A binder for this bacterial acyltransferase has to cover a chemically mixed surface, where nonpolar side chains and exposed loop backbone lie beside strands rich in lysine and arginine. Burying the nonpolar groups is favorable, but polar groups that lose their water need new partners.

The target sequence was: MQSQNNCGFYTQNEIQELGFVRVGKNVLISKNAKIYGASKISIGSNVRIDDFCILSGRIEIGDFVHLGASSNITGSDVGVIIKDFCSISSHVRIFAISDDYTGEGMTNPCIPNHFKQIQKQRIILEKHCIIGSGSMIIPKAYLAEGVAVGAMSLLVRETKPWGVYFGIPAKRIKERKKDILQLEQEFLKTQNIMGGGDRQIISPSSKKVCA

The starting design, a helical minibinder of 73 residues, was: SNLNPDQQQYVREMIAIVRLAMQQAIDFHNEDEPDALFKEDIGDGGGYKSDKDFIRDVYSRLSEGLSYLQSLL

In silico complex, binder last:
Amino acid sequence: MQSQNNCGFYTQNEIQELGFVRVGKNVLISKNAKIYGASKISIGSNVRIDDFCILSGRIEIGDFVHLGASSNITGSDVGVIIKDFCSISSHVRIFAISDDYTGEGMTNPCIPNHFKQIQKQRIILEKHCIIGSGSMIIPKAYLAEGVAVGAMSLLVRETKPWGVYFGIPAKRIKERKKDILQLEQEFLKTQNIMGGGDRQIISPSSKKVCA
Amino acid sequence: SNLNPDQQQYVREMIAIVRLAMQQAIDFHNEDEPDALFKEDIGDGGGYKSDKDFIRDVYSRLSEGLSYLQSLL
């Protein structure tokens, strides 16, 4: 089967054939992204998923979300939820599951579960979160509304709203401004007027997206 | 370098990410922000005297990683 020549993104018909639980309008998914188990994944509108992303397990993505190149989202059976207006930068890892590191259980998917001590917890990114490039989000992380995680950071615990977290392990280092909430309302008014046509999408480099 | 062009590009991408984190550390270190929320959230400051000391340590370790990555090119 020859590949379609469509600027590296799936066509809308191809997206339907992937078998998502739900997919909204204006969704761009790179053909170089790997989708494992689309029947457990829902995607809202105005979403872009860049090259070399890996999505597996239960995943729910809202509206106006970007998954930057080479990011890996593993929902397992407990799920990863990424709400509206979240930005996932390049090389981010969001894992709802972790093997045991203490030596009390065996590890990896080649070993039956009854020999393992797998940690599972749903990971939720509330609205307006941003995760900087190279960061990792693992159980028991929870990103409250408006949380920012800096680049190369490890988030392993619950957050409080509108904080900036940074480091390994990440610590809350400052308050984040809430101007975004007013800007969101202004933006949503323009979406009703303009009808939601294609727009230039910001990528990790100067590359432009095909319209 | 013993790296092929694709490997060199990957290393340059990692360098860019590390530089971004280092720049964020510089920016956070230079901000005049109280660390009261950090202490409430963690309770003991994680063994550092202040958020500035913590950020300085993060920067230092990133700098070591940058030097290694650059040596691969």

Each round made replacements in the best design so far. All structures and binding effects described here were computed, and confirming them would take experiments.

In round 1, the binder carrying A21I+F38W was predicted to attach less firmly, and was set aside. Binder A21, in helix 1, had rested against target A151 and M152, and F38, in helix 2, against target K171. The variant could not be placed reliably. Either larger side chain may have crowded the interface.

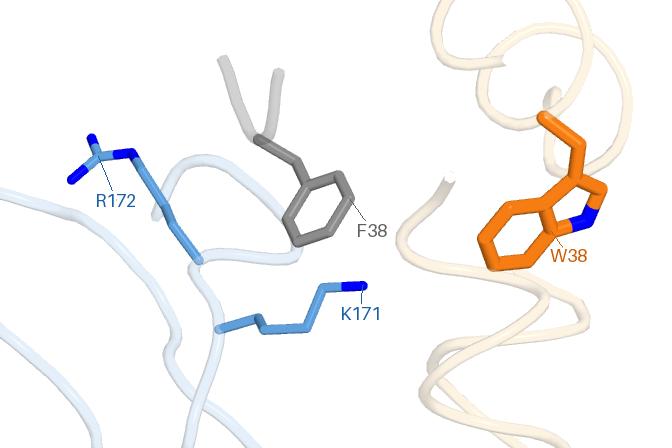
F38W near target K171 and R172, with the variant laid onto the earlier pose, the old side chain gray, the new one orange and target residues blue. Dashes in these pictures mark polar contacts in a single prediction; the description keeps to bonds found in a majority of the models.

In round 2, the I42N+F54Y variant was modelled as a better binder, and became the best design so far. In helix 3, Y54 kept the phenylalanine's contacts with target G167 and K171, gave up F166, and hydrogen-bonded to the backbone of I168 and P169. In helix 2, N42 grazed target R157 and K171, where isoleucine had made no lasting contact. Binder R61 also gained a hydrogen bond to the target backbone at I168. Either replacement could have supplied the gain.

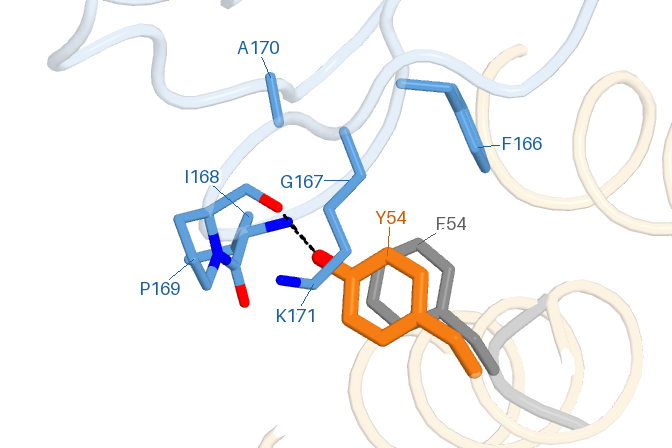
F54Y beside the target segment from F166 to K171.

In round 3, the binder bearing E13A+Y54H was expected to engage the target less tightly, and was dropped. Alanine removed helix 1 residue E13's light contact with target H91. Histidine bonded to the backbone of target F166 instead of I168 and P169, and the bond from binder R61 disappeared. The shorter ring may have fitted this loop poorly, although its effect was not separated from that of E13A.

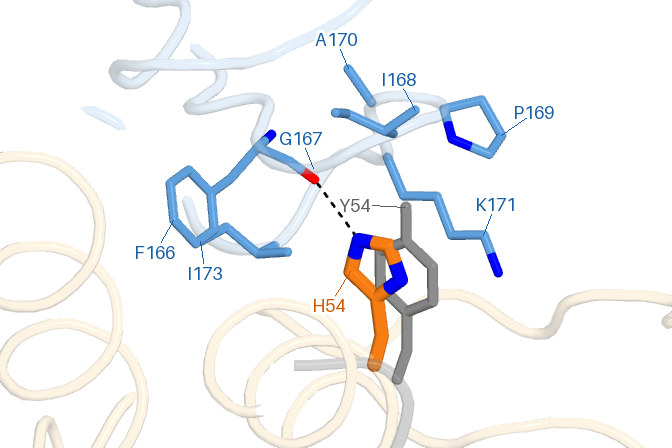
Y54H with target F166 through K171 and I173.

When introduced in round 4, L20F+A25L severely impaired predicted binding and was rejected. In helix 1, L20 had lain against target A151, and A25 against target F166. No dependable pose emerged with the bulkier pair, suggesting that this helix face had little room to spare.

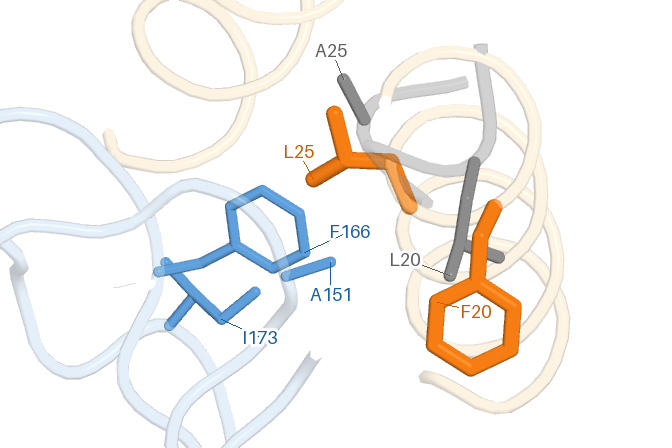
L20F+A25L with target A151, F166 and I173.

In round 5, the L20V+A25S variant showed poorer computed binding and was discarded. V20 still met target A151, S25 still met target F166, and binder E13 gained a hydrogen bond to target H91, so the contacts alone did not explain the decline. Valine may have buried less surface, or serine's hydroxyl may have suited the aromatic neighbor poorly.

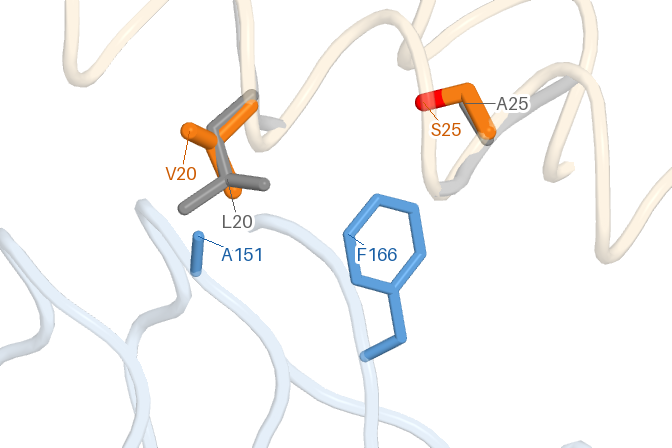
L20V+A25S beside target A151 and F166.

In round 6, following E40D+N42D, predicted affinity was roughly maintained, and the pair was not kept. In helix 2, E40 had formed a salt bridge with target R157 and leaned on Y165 and R172. The shorter D40 only brushed target K160, Y165 and R172, while D42 lost the asparagine's faint contacts. The salt bridge therefore seemed dispensable.

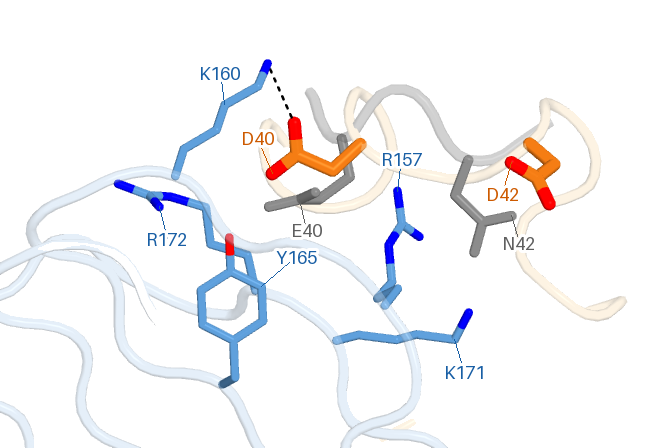
E40D+N42D among target R157, K160, Y165, K171 and R172.

Carrying E31D+E40D in round 7, the binder was predicted to attach about as firmly as the best design so far, which stayed in place. Loop residue D31 preserved the glutamate's salt bridge to target K174. D40 lost the bridge to target R157 but hydrogen-bonded to Y165. Both positions apparently tolerated a shorter acid.

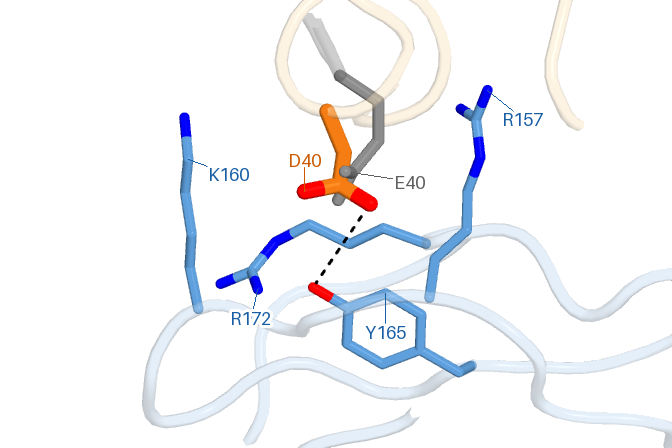
E40D with target R157, K160, Y165 and R172.

In round 8, the I17F+E40D variant was modelled as a far worse binder and was abandoned. I17, in helix 1, had nestled among target H91, S133 and M152, whereas the variant had no trustworthy placement. Since E40D had been tolerated in other pairs, the likelier cause was a rigid phenyl ring too large for the isoleucine's space.

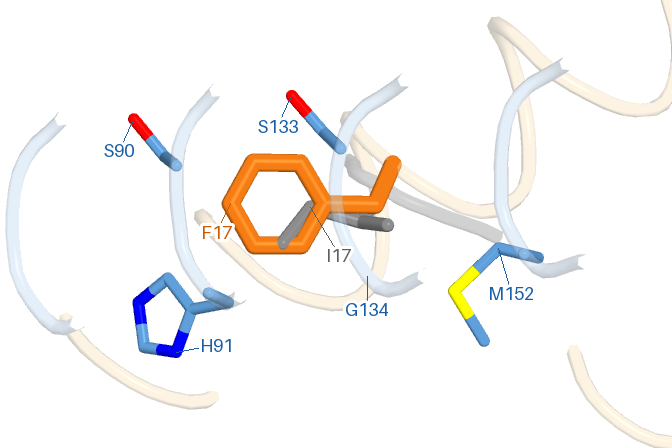
I17F among target S90, H91, S133, G134 and M152.

In round 9, the binder bearing G45E+G65Y was expected to engage the target more tightly, and both replacements were carried forward. Neither glycine had made a stable contact. Now Y65, in helix 3, lay against target M152, and loop residue E45 just reached target K171. Binder F38 came to lie along target R172, I173 and K174, while binder M14, A36 and L37 lost contacts. Covering methionine, complementing a positive charge or steadying a helix by removing glycine could each have helped.

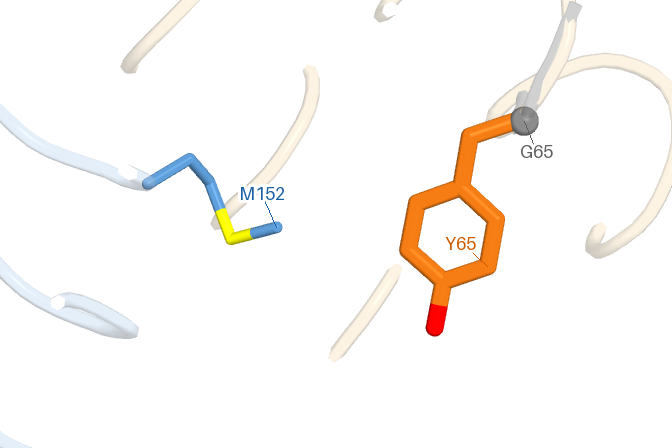
G65Y beside target M152.

Introduced in round 10, F38I+E45D had essentially no effect on predicted binding and was not retained. I38 kept contact with target R172 but not I173 or K174, and D45 made a hydrogen bond to target K171 involving backbone. A salt bridge from binder D41 to target K160 was lost. The ring's broader coverage seemed unnecessary, unless the new bond compensated.

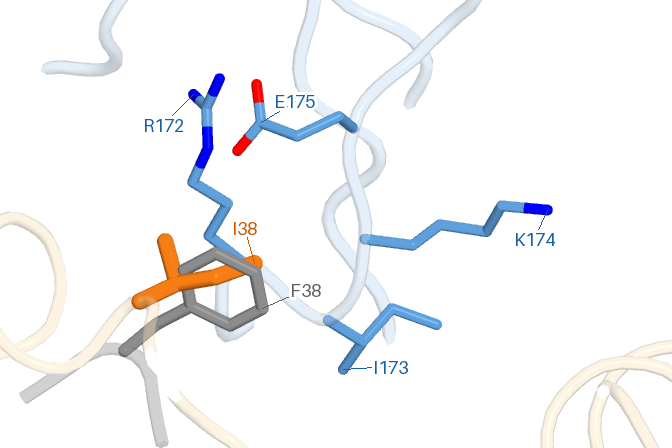
F38I along target R172 through E175.

In round 11, the F38Y variant showed about the same computed binding, so phenylalanine stayed. Tyrosine preserved the contacts with target R172, I173 and K174 and added a hydrogen bond to the K174 backbone, while binder D41 again lost its bridge. A surface hydrogen bond may do little more than replace one made to water.

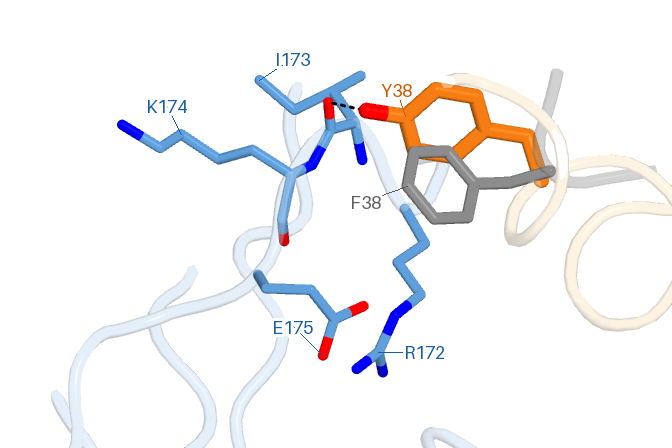
F38Y along target R172 through E175.

Following E45D+Y54F in round 12, predicted affinity held roughly level, and neither replacement was adopted. D45 skimmed target K171 as glutamate had. F54 lost the hydrogen bonds to target I168 and P169 but added contacts with F166 and I173, so nonpolar packing may have offset the missing hydroxyl.

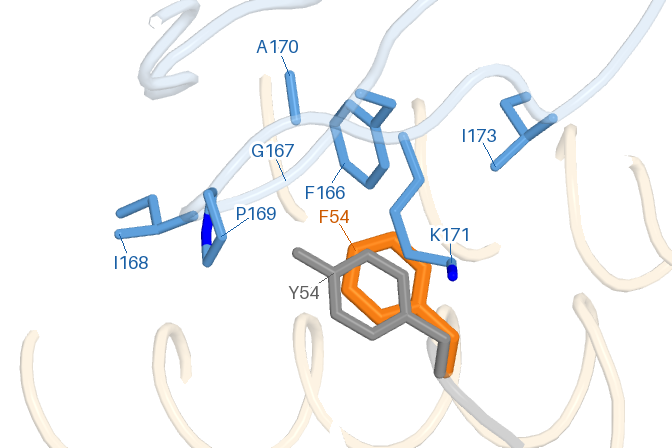
Y54F with target F166 through K171 and I173.

Carrying D51R in round 13, the binder was predicted to attach more firmly, and became the best design so far. The helix 3 aspartate had made only glancing contact with target R172 and I173, whereas arginine hydrogen-bonded to the I173 backbone. Its length and ability to donate to a carbonyl plausibly explained the gain, although contacts also shifted at binder E33, F38 and D41. Charge alone would have argued against arginine beside this basic strand.

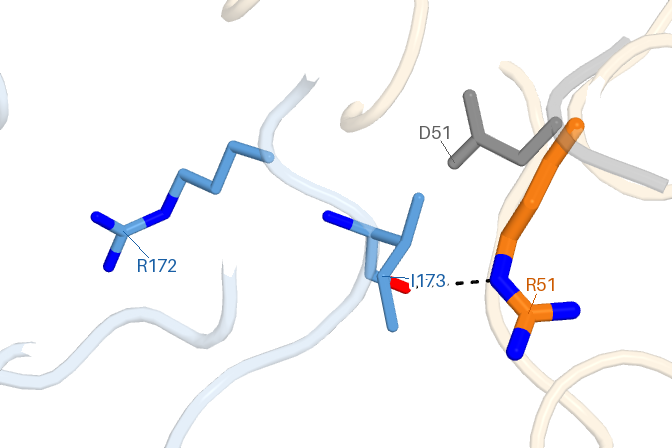
D51R beside target R172 and I173.

In round 14, the A25V+E31D variant was modelled as a far worse binder and was rejected. V25 still touched target F166 and D31 still paired with target K174, so the contacts offered little explanation. Because E31D had been tolerated in round 7, suspicion fell on valine, whose branched side chain needs more room than alanine and favors a helix less.

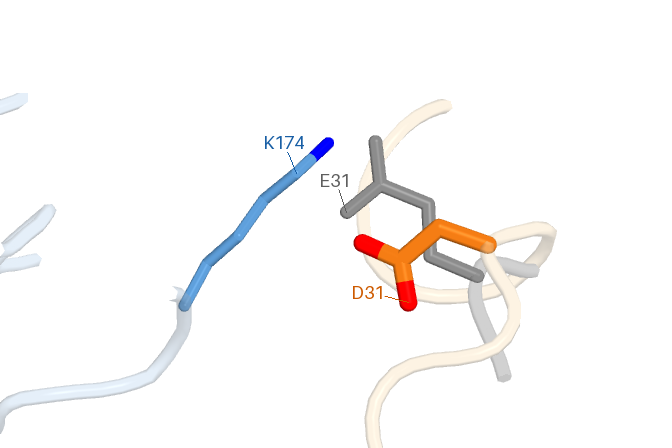
E31D beside target K174.

In round 15, the binder bearing F28M+D41N was expected to engage the target about as tightly as before, and was not pursued. In helix 1, M28 retained target F166, I173 and K174 but lost V164. In helix 2, N41 kept the backbone hydrogen bond to target R157, losing both a salt bridge to R172 and a like-charge encounter with E175. Those electrostatic changes may have cancelled.

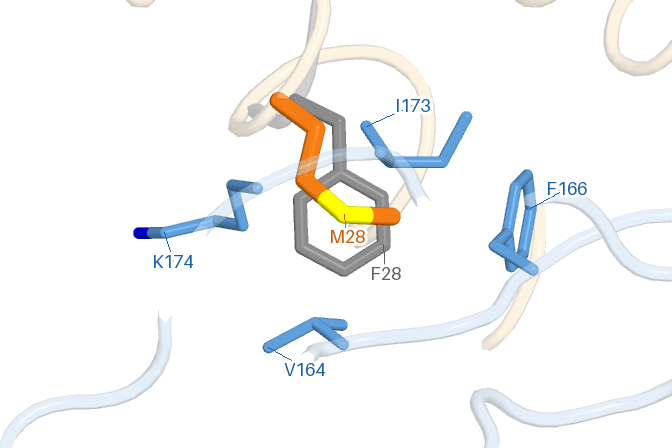
F28M among target V164, F166, I173 and K174.

Introduced alone in round 16, Y54F left predicted binding about the same, and tyrosine was kept. Phenylalanine again traded the backbone hydrogen bonds for contacts with target F166 and I173. The hydroxyl thus appeared optional, hinting that I42N had mattered in round 2, although the surrounding design had since changed.

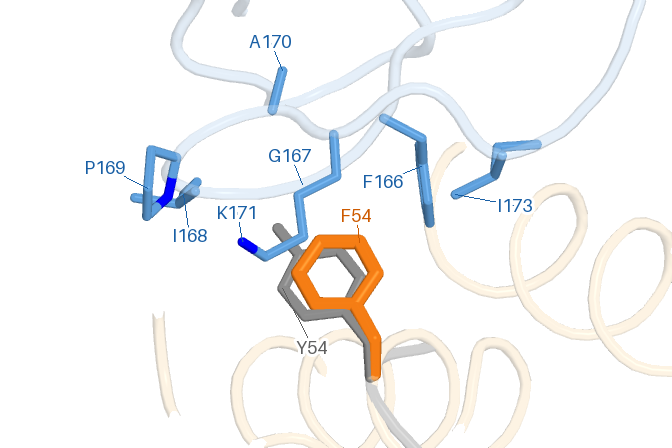
Y54F beside target F166 through K171 and I173.

In round 17, the Y65R variant showed essentially unchanged computed binding and was not adopted. Arginine lost the tyrosine's contact with target M152, while binder M14 regained target H91. The gain in round 9 may therefore have owed more to replacing either glycine than to the aromatic ring.

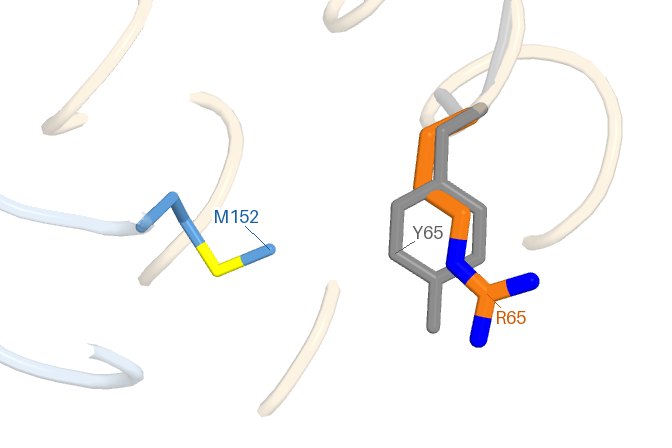
Y65R near target M152.

The best design overall came from round 13. It carried I42N+G45E+D51R+F54Y+G65Y and was predicted to bind far better than the start, with a confidently modelled interface.

Its sequence was: SNLNPDQQQYVREMIAIVRLAMQQAIDFHNEDEPDALFKEDNGDEGGYKSRKDYIRDVYSRLSEYLSYLQSLL

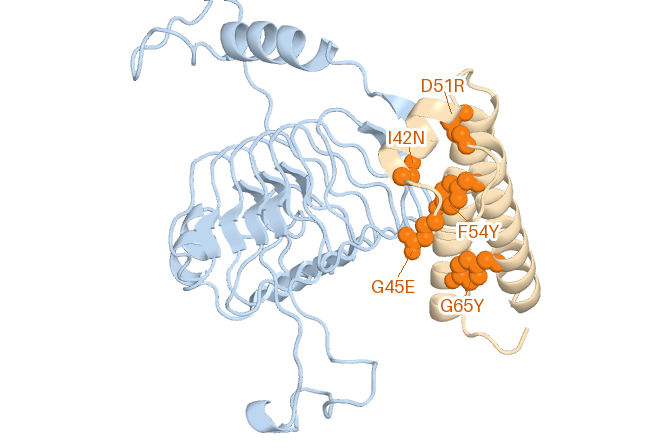
The final complex, with the target pale blue, the binder pale orange and side chains that differ from the start as orange spheres.

The predictions favored a closely fitted helix 1, with binder I17 among target H91, S133 and M152, L20 and A21 against target A151, and A25 against target F166. Every variant that altered these binder positions fared worse, though always with a second replacement present. Added bulk there, especially at 17 and 25, appeared the main thing to avoid. Binder Q24, never varied, bonded to the target backbone, while position 28 accepted phenylalanine or methionine and position 31 either acid opposite target K174.

Elsewhere on the binder, the predictions favored arginine at 51 reaching the backbone of target I173, and tyrosine or phenylalanine rather than histidine at 54. Asparagine at 42, an acid at 45 and a residue larger than glycine at 65 accompanied gains without being individually proven. Positions 38, 40 and 41 were permissive, and an extra hydrogen bond or salt bridge there did not reliably strengthen predicted binding.